Interviewer: What is the target, and where does the binder sit?

Designer: It is a copper-binding protein of the cupredoxin family, from Alphaproteobacteria. A helical minibinder of 94 residues is modelled against a site made mostly of loops. All the structures and outcomes here are computed, with no experiment to confirm them.

Interviewer: The target's sequence is: MVTVASVTRAAAPPAAAAVRIDNFTFKDPVVTVKPGTTVTWTNGDDIPHTVVSKDGAFKSKVLDTGDRFSFTFAKPGKFGYYCSLHPHMTGTIIVRA

The starting binder is: NERIRKSLKKYASIYMSGEKPEEKREKLRKYLKAGDLRKIAEFLLEEIDSPEFEEGYARYMATMRGRDEKEAAKEFREKREEIRENIRENLKEL

Predicted starting complex, target first:
Amino acid sequence: MVTVASVTRAAAPPAAAAVRIDNFTFKDPVVTVKPGTTVTWTNGDDIPHTVVSKDGAFKSKVLDTGDRFSFTFAKPGKFGYYCSLHPHMTGTIIVRA
Amino acid sequence: NERIRKSLKKYASIYMSGEKPEEKREKLRKYLKAGDLRKIAEFLLEEIDSPEFEEGYARYMATMRGRDEKEAAKEFREKREEIRENIRENLKEL
Repeated sequence: MVTVASVTRAAAPPAAAAVRIDNFTFKDPVVTVKPGTTVTWTNGDDIPHTVVSKDGAFKSKVLDTGDRFSFTFAKPGKFGYYCSLHPHMTGTIIVRA
Repeated sequence: NERIRKSLKKYASIYMSGEKPEEKREKLRKYLKAGDLRKIAEFLLEEIDSPEFEEGYARYMATMRGRDEKEAAKEFREKREEIRENIRENLKEL
């Protein structure tokens, strides 16, 4: 009797998400991801911006047009952030299992 | 004119660094999205005497140039008329 082994499922791709900075706004301003996701911000404005967490967990350098900043969110929670040049620009990463 | 666009966008970034009513922020954002340089210049001239512009200059200079905020605010008060005239000249060339 010959048993046909099932094909094992391929490993899941690394978790990734993107936030675009455009016209003094983080798009999308609220993003939900799973633990272990790397979020990448890209500055699409021709004006400099920053990405700074409210809790001190991450702080980008000044991002000129086209510059990127990434952070990997290991644990569940809500992580607020803002642009330190333009503090009205805010966003939230929600990390949920 | 690329030089005028860059100059006006820099002043807009300076203004947006200050605390302000949401209506003013959204108005300027609309002009920036449209690329309407004349409206941007007119808005900035309307706002040049506002406390938001002074606060914005101070925060911008502290963040971008490492300046002390109180000294940057004083510098703005001394340079306000020069900045106003630069924006007026940009507007005339549009």

In the binder, Met16 rests on target Phe24 and His88, and Arg25 also meets His88. Is the Met16Arg + Arg25Leu variant predicted to bind more strongly?

Designer: No, it is predicted to bind more weakly. Leu25 keeps the His88 contact, but Arg16 retains only Phe24. A charge may suit this aromatic patch less than methionine does, though either mutation could be responsible.

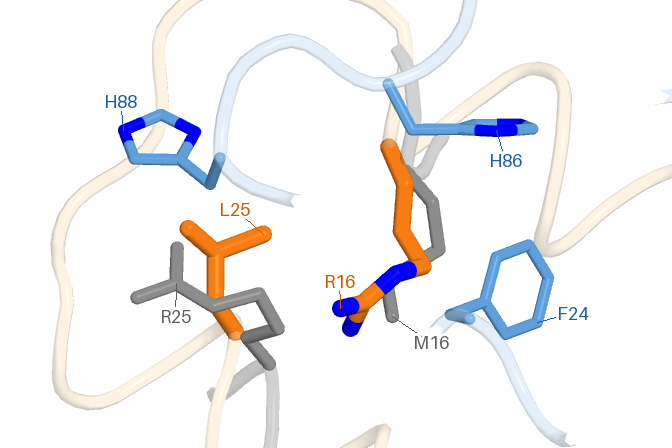
Met16Arg + Arg25Leu, with old side chains in gray, new ones in orange, and target Phe24, His86 and His88 in blue. The close-ups each come from a single predicted structure, whose polar contacts are dashed; some don't hold up in repeat predictions, and the text doesn't count them.

Interviewer: Binder Leu32, in helix 2, touches target Phe24. Following Leu32Tyr, how does binding compare with the running best, still the start?

Designer: Predicted binding is comparable, so leucine stays. Tyrosine adds contacts with target Asn23 and Ile47 and a hydrogen bond to Asp46, while binder Lys9 leaves Ile47. The wider footprint brings no clear benefit.

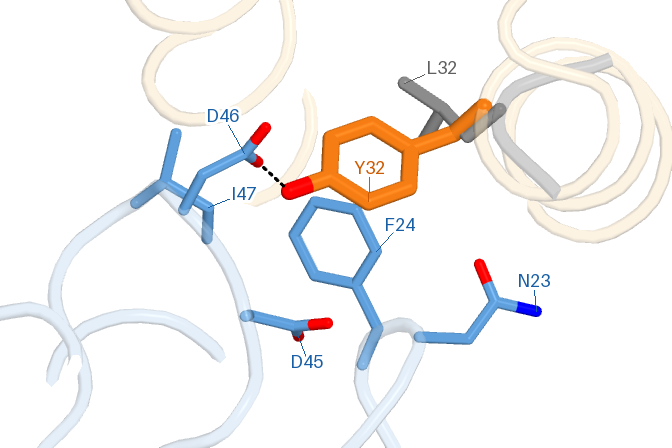
Leu32Tyr beside target Asn23, Phe24, Asp46 and Ile47.

Interviewer: Binder Lys9 forms a salt bridge with target Asp46 and touches Ile47, while binder Lys33 grazes target Asn23. Would you expect Lys9Gln + Lys33Ile to loosen the hold?

Designer: Yes, the predicted hold loosens greatly. The binder can no longer be placed reliably, so there are no new contacts to interpret, and neither mutation can be singled out.

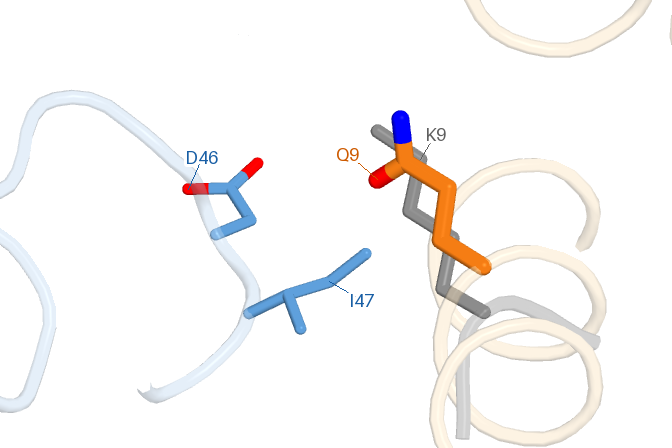
Lys9Gln with target Asp46 and Ile47.

Interviewer: Could Lys9Tyr, which also removes that salt bridge, cost the binder some grip?

Designer: No, the modelled grip stays about the same, and the start remains the running best. Tyr9 lies against target Ile47, which binder Leu32 now reaches too. Nonpolar contact may make up for the lost charge pair.

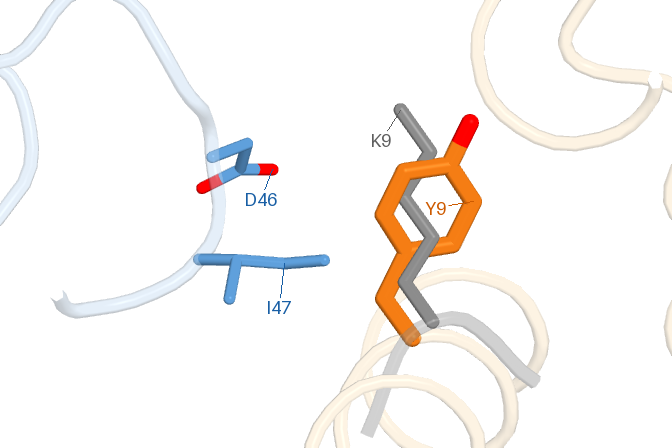
Lys9Tyr with target Asp46 and Ile47.

Interviewer: Binder Arg5 also forms a salt bridge with target Asp46, and binder Arg59 leans on target Pro87. Is Arg5Tyr + Arg59Val predicted to bind more strongly?

Designer: No, it appears comparable and is not kept. Tyr5 hydrogen-bonds to Asp46, while Val59 only brushes target Ser84 and Leu85. A new hydrogen bond from binder Thr63 to the Ser84 backbone may offset valine's shorter reach.

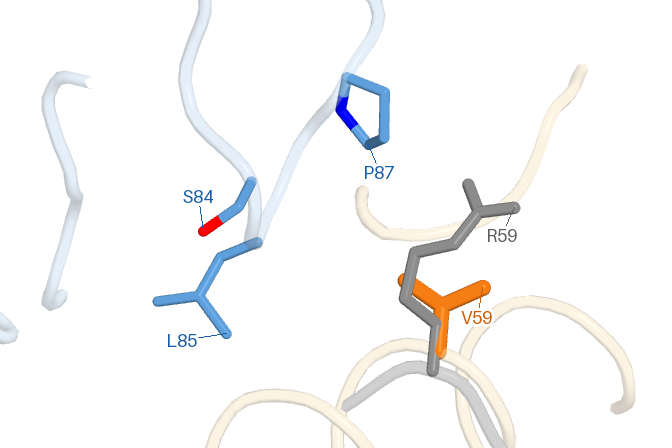
Arg59Val near target Ser84, Leu85 and Pro87.

Interviewer: Binder Thr63, in helix 4, sits against target Leu85, and Leu32 against target Phe24. Following Leu32Tyr + Thr63Ile, how does the binder compare?

Designer: It is predicted to bind better and becomes the running best. Tyr32 again spans target Asn23, Phe24 and Ile47 and hydrogen-bonds to Asp46, while Ile63 covers target Ser84 and Leu85. Since Leu32Tyr alone changes little, isoleucine seems to make the difference, perhaps as a more hydrophobic partner for Leu85. Whether it needs the tyrosine is unknown.

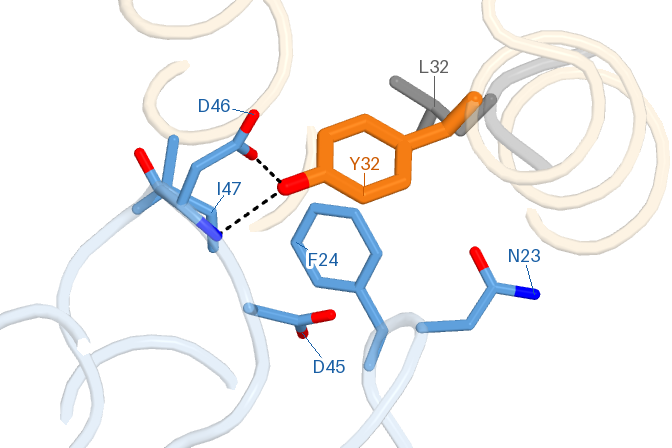
Leu32Tyr among target Asn23, Phe24, Asp46 and Ile47.

Interviewer: With Tyr32 spread over that patch and binder Arg59 on target Pro87, would you expect Tyr32Gln + Arg59Tyr to loosen the hold?

Designer: Yes, the computed hold is far looser. Gln32 keeps only target Phe24. Tyr59 touches target Leu85 and Pro87 and hydrogen-bonds to the Ser84 backbone, but binder Ile63 loses Ser84. Removing the ring at position 32 is a plausible cause, though both mutations may contribute.

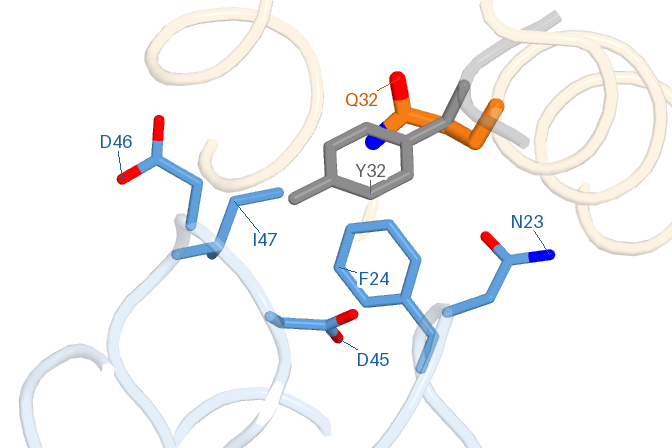
Tyr32Gln with target Asn23, Phe24, Asp46 and Ile47.

Interviewer: Binder Lys9 still pairs with target Asp46, and Ser17, also in helix 1, hydrogen-bonds to the backbone of target Leu85. Could Lys9Tyr + Ser17Ile cost some grip?

Designer: Yes, the predicted grip loosens sharply. Tyr9 and Ile17 touch the same partners without those polar bonds, and binder Tyr32 loses its hydrogen bond to Asp46. Since the starting binder tolerates Lys9Tyr, suspicion falls on losing the serine hydroxyl.

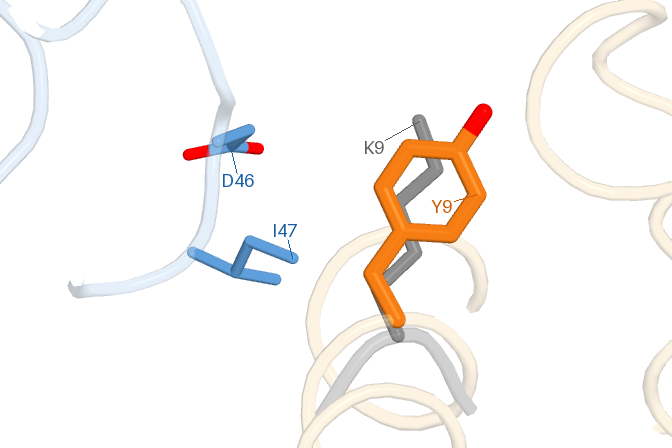
Lys9Tyr beside target Asp46 and Ile47.

Interviewer: In the running best, Met16 touches target Phe24 and Arg25 touches target His88. Is Met16Glu + Arg25Glu predicted to bind more strongly?

Designer: No, predicted binding is far weaker. Glu16 meets target Phe24 and His86, and Glu25 hydrogen-bonds to His88, but binder Arg29 loses a hydrogen bond to the backbone of target Asn23. Stripping water from two carboxylates may cost more than their contacts return.

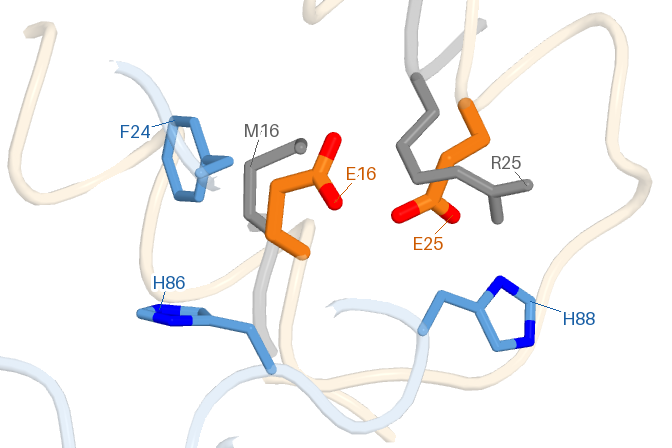
Met16Glu + Arg25Glu with target Phe24, His86 and His88.

Interviewer: Binder Lys9 has its salt bridge to target Asp46, while binder Lys27, in helix 2, makes no lasting target contact. How does Lys9Tyr + Lys27Glu compare?

Designer: It is predicted to bind better, and both mutations carry forward. Tyr9 lies across target Asp46 and Ile47, and binder Tyr32 trades its hydrogen bond to the Asp46 side chain for one to target Asp45. The tyrosines may fit well together, or Glu27 may help indirectly; the pair does not separate these possibilities.

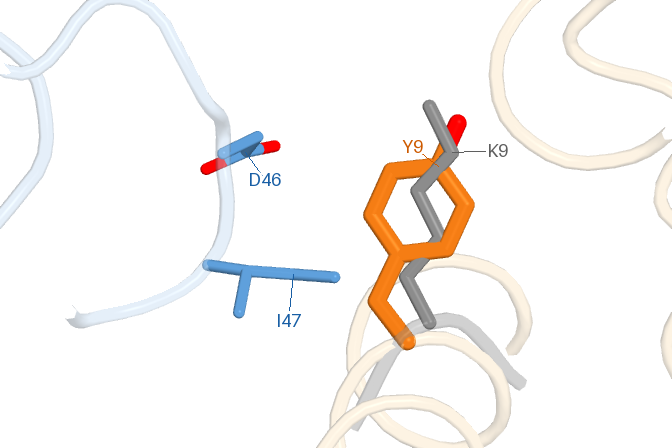
Lys9Tyr near target Asp46 and Ile47.

Interviewer: Binder Arg29 lies along target Asn23 and Phe24. Would you expect Arg29His to loosen the hold?

Designer: Yes, the modelled hold loosens. His29 touches Phe24 and hydrogen-bonds to the Asn23 backbone, but no longer nestles against that residue. Arginine's long, flexible side chain probably covers this surface better.

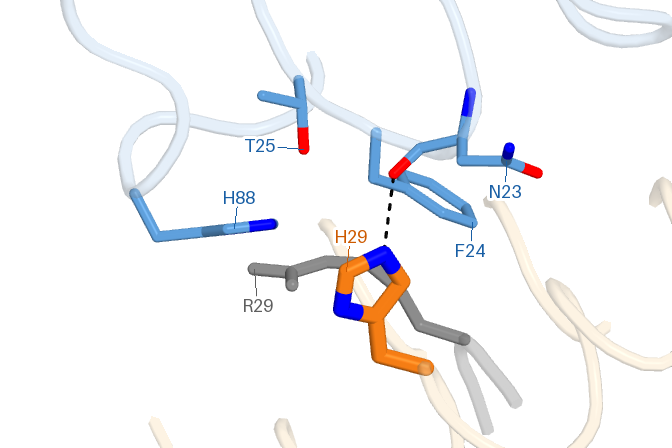
Arg29His with target Asn23, Phe24, Thr25 and His88.

Interviewer: Binder Asn1 has no stable target partner, whereas Tyr32 touches target Asn23, Phe24, Asp45 and Ile47, and hydrogen-bonds to Asp45 and the Asp46 backbone. Could Asn1Gln + Tyr32Leu cost some grip?

Designer: Yes, the grip is predicted to loosen. Gln1 gains no partner, and Leu32 keeps only Phe24 and Ile47. The lost ring and hydroxyl are the likelier cause, suggesting that tyrosine matters more here than in the starting binder.

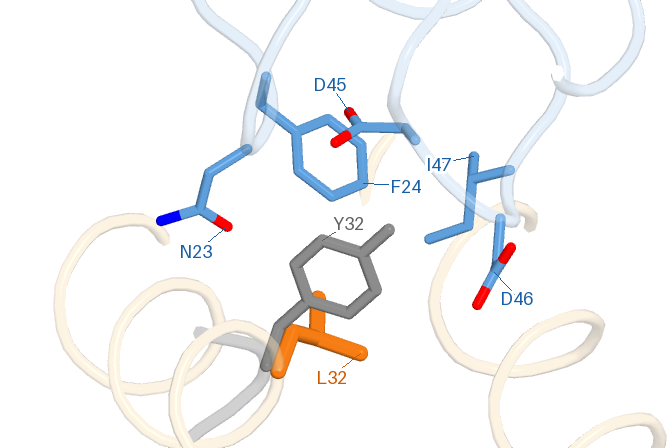
Tyr32Leu with target Asn23, Phe24, Asp45, Asp46 and Ile47.

Interviewer: Binder Arg25 and Arg59 rest on target His88 and Pro87, respectively. Is Arg25Val + Arg59Val predicted to bind more strongly?

Designer: No, it is expected to bind far more weakly. Val25 still meets His88, but Val59 only skims target Ser84 and Leu85. Binder Met16 loses His88, and Ser17 loses its bond to the Leu85 backbone, although binder Gly18 gains one. Arg59Val is tolerated alongside Arg5Tyr, so shortening both arginines here may be what unsettles the fit.

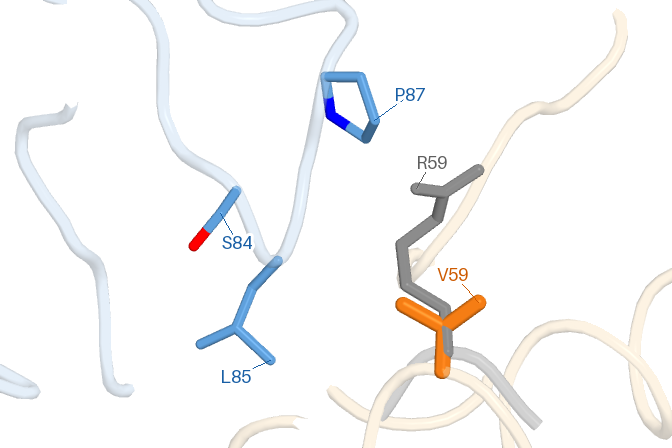
Arg59Val beside target Ser84, Leu85 and Pro87.

Interviewer: Binder Lys20 sits in the loop after helix 1, without a persistent target contact. Following Lys20Pro, how does the binder compare?

Designer: Its predicted binding improves, making it the running best. Pro20 stays off the target too, but its neighbour Glu19 now touches target Pro87, while binder Ser13 leaves target Ile47. Proline restricts the backbone and may hold the loop in a useful shape.

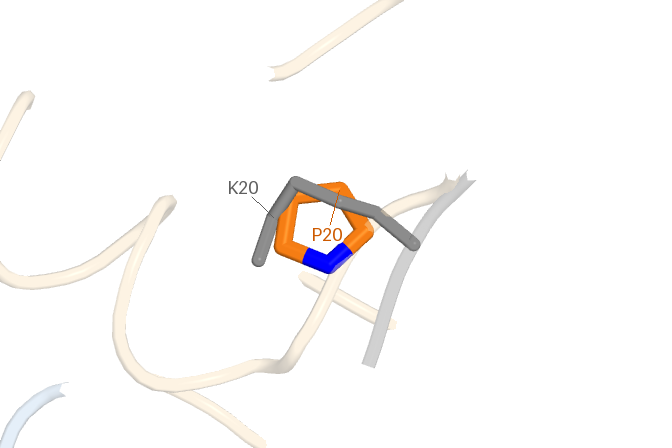
Lys20Pro, with no target residue close enough to be drawn.

Interviewer: Binder Ser17 still hydrogen-bonds to the backbone of target Leu85. Would you expect Ser17Asn to loosen the hold?

Designer: Yes, the predicted hold is much looser. Asn17 touches Leu85 without that bond, binder Arg59 leaves target Leu85 and Pro87, and binder Arg29 no longer rests on target Asn23. Polarity alone seems insufficient, probably because asparagine is too large to reproduce serine's geometry.

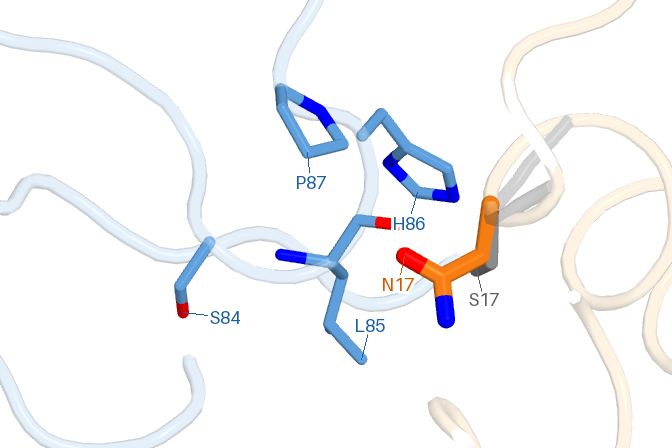
Ser17Asn with target Ser84, Leu85, His86 and Pro87.

Interviewer: Ser17Met + Lys33Gln replaces that same serine and a lysine that hardly reaches target Asn23. Could it cost some grip?

Designer: Yes, the computed grip weakens greatly. Gln33 gains a hydrogen bond to Asn23, but Met17 merely rests on target Leu85. Isoleucine, asparagine and methionine all add bulk and lose the backbone bond, suggesting a shared cause, though only Ser17Asn isolates the position.

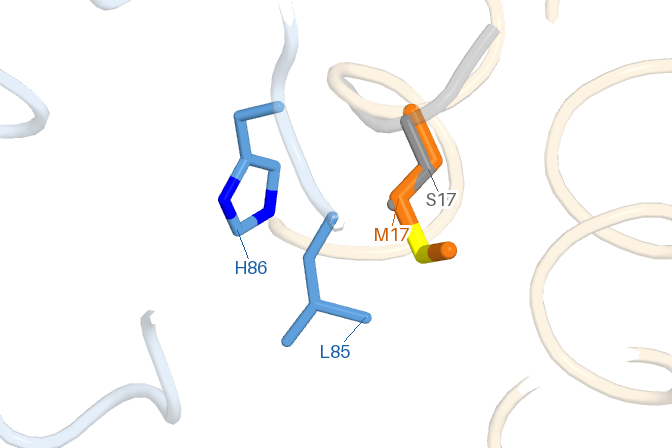
Ser17Met with target Leu85 and His86.

Interviewer: Which design is best overall?

Designer: The one carrying Lys9Tyr + Lys20Pro + Lys27Glu + Leu32Tyr + Thr63Ile. It is predicted to bind far better than the start, with a confidently modelled interface. Its sequence is: NERIRKSLYKYASIYMSGEPPEEKREELRKYYKAGDLRKIAEFLLEEIDSPEFEEGYARYMAIMRGRDEKEAAKEFREKREEIRENIRENLKEL

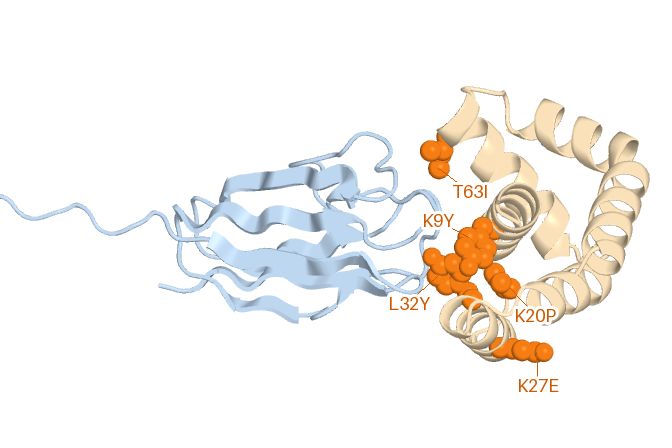
The whole final complex, with the target pale blue, the binder pale orange and side chains that differ from the start as orange spheres.

Interviewer: What does this target want from a binder?

Designer: Along the target loop from Ser84 to His88, the predictions favor precise hydrogen bonds flanked by nonpolar contact. The clearest preference is a small serine at binder position 17, bonded to the Leu85 backbone. Binder Ile63 and Met64 give Leu85 hydrophobic company, Ser13 bonds to target His86, and Met16 spans target Phe24 and His88, although positions 13 and 64 are never varied. Proline at binder position 20 appears to help without touching the target.

At target Asp45, Asp46 and Ile47, the favored design has tyrosines at positions 9 and 32, offering broad rings and, at 32, hydrogen bonds, while binder Arg5 pairs with Asp46. Neither tyrosine helps the start alone, so context seems to matter. Long arginines at binder positions 25, 29 and 59 reach target His88, Asn23 and Pro87, respectively.

The predictions disfavor larger residues at 17, histidine at 29 and, in this setting, variants that give up Tyr32. They also disfavor the pairs that put a charge at 16, valines at both 25 and 59, or glutamine at 9 with isoleucine at 33.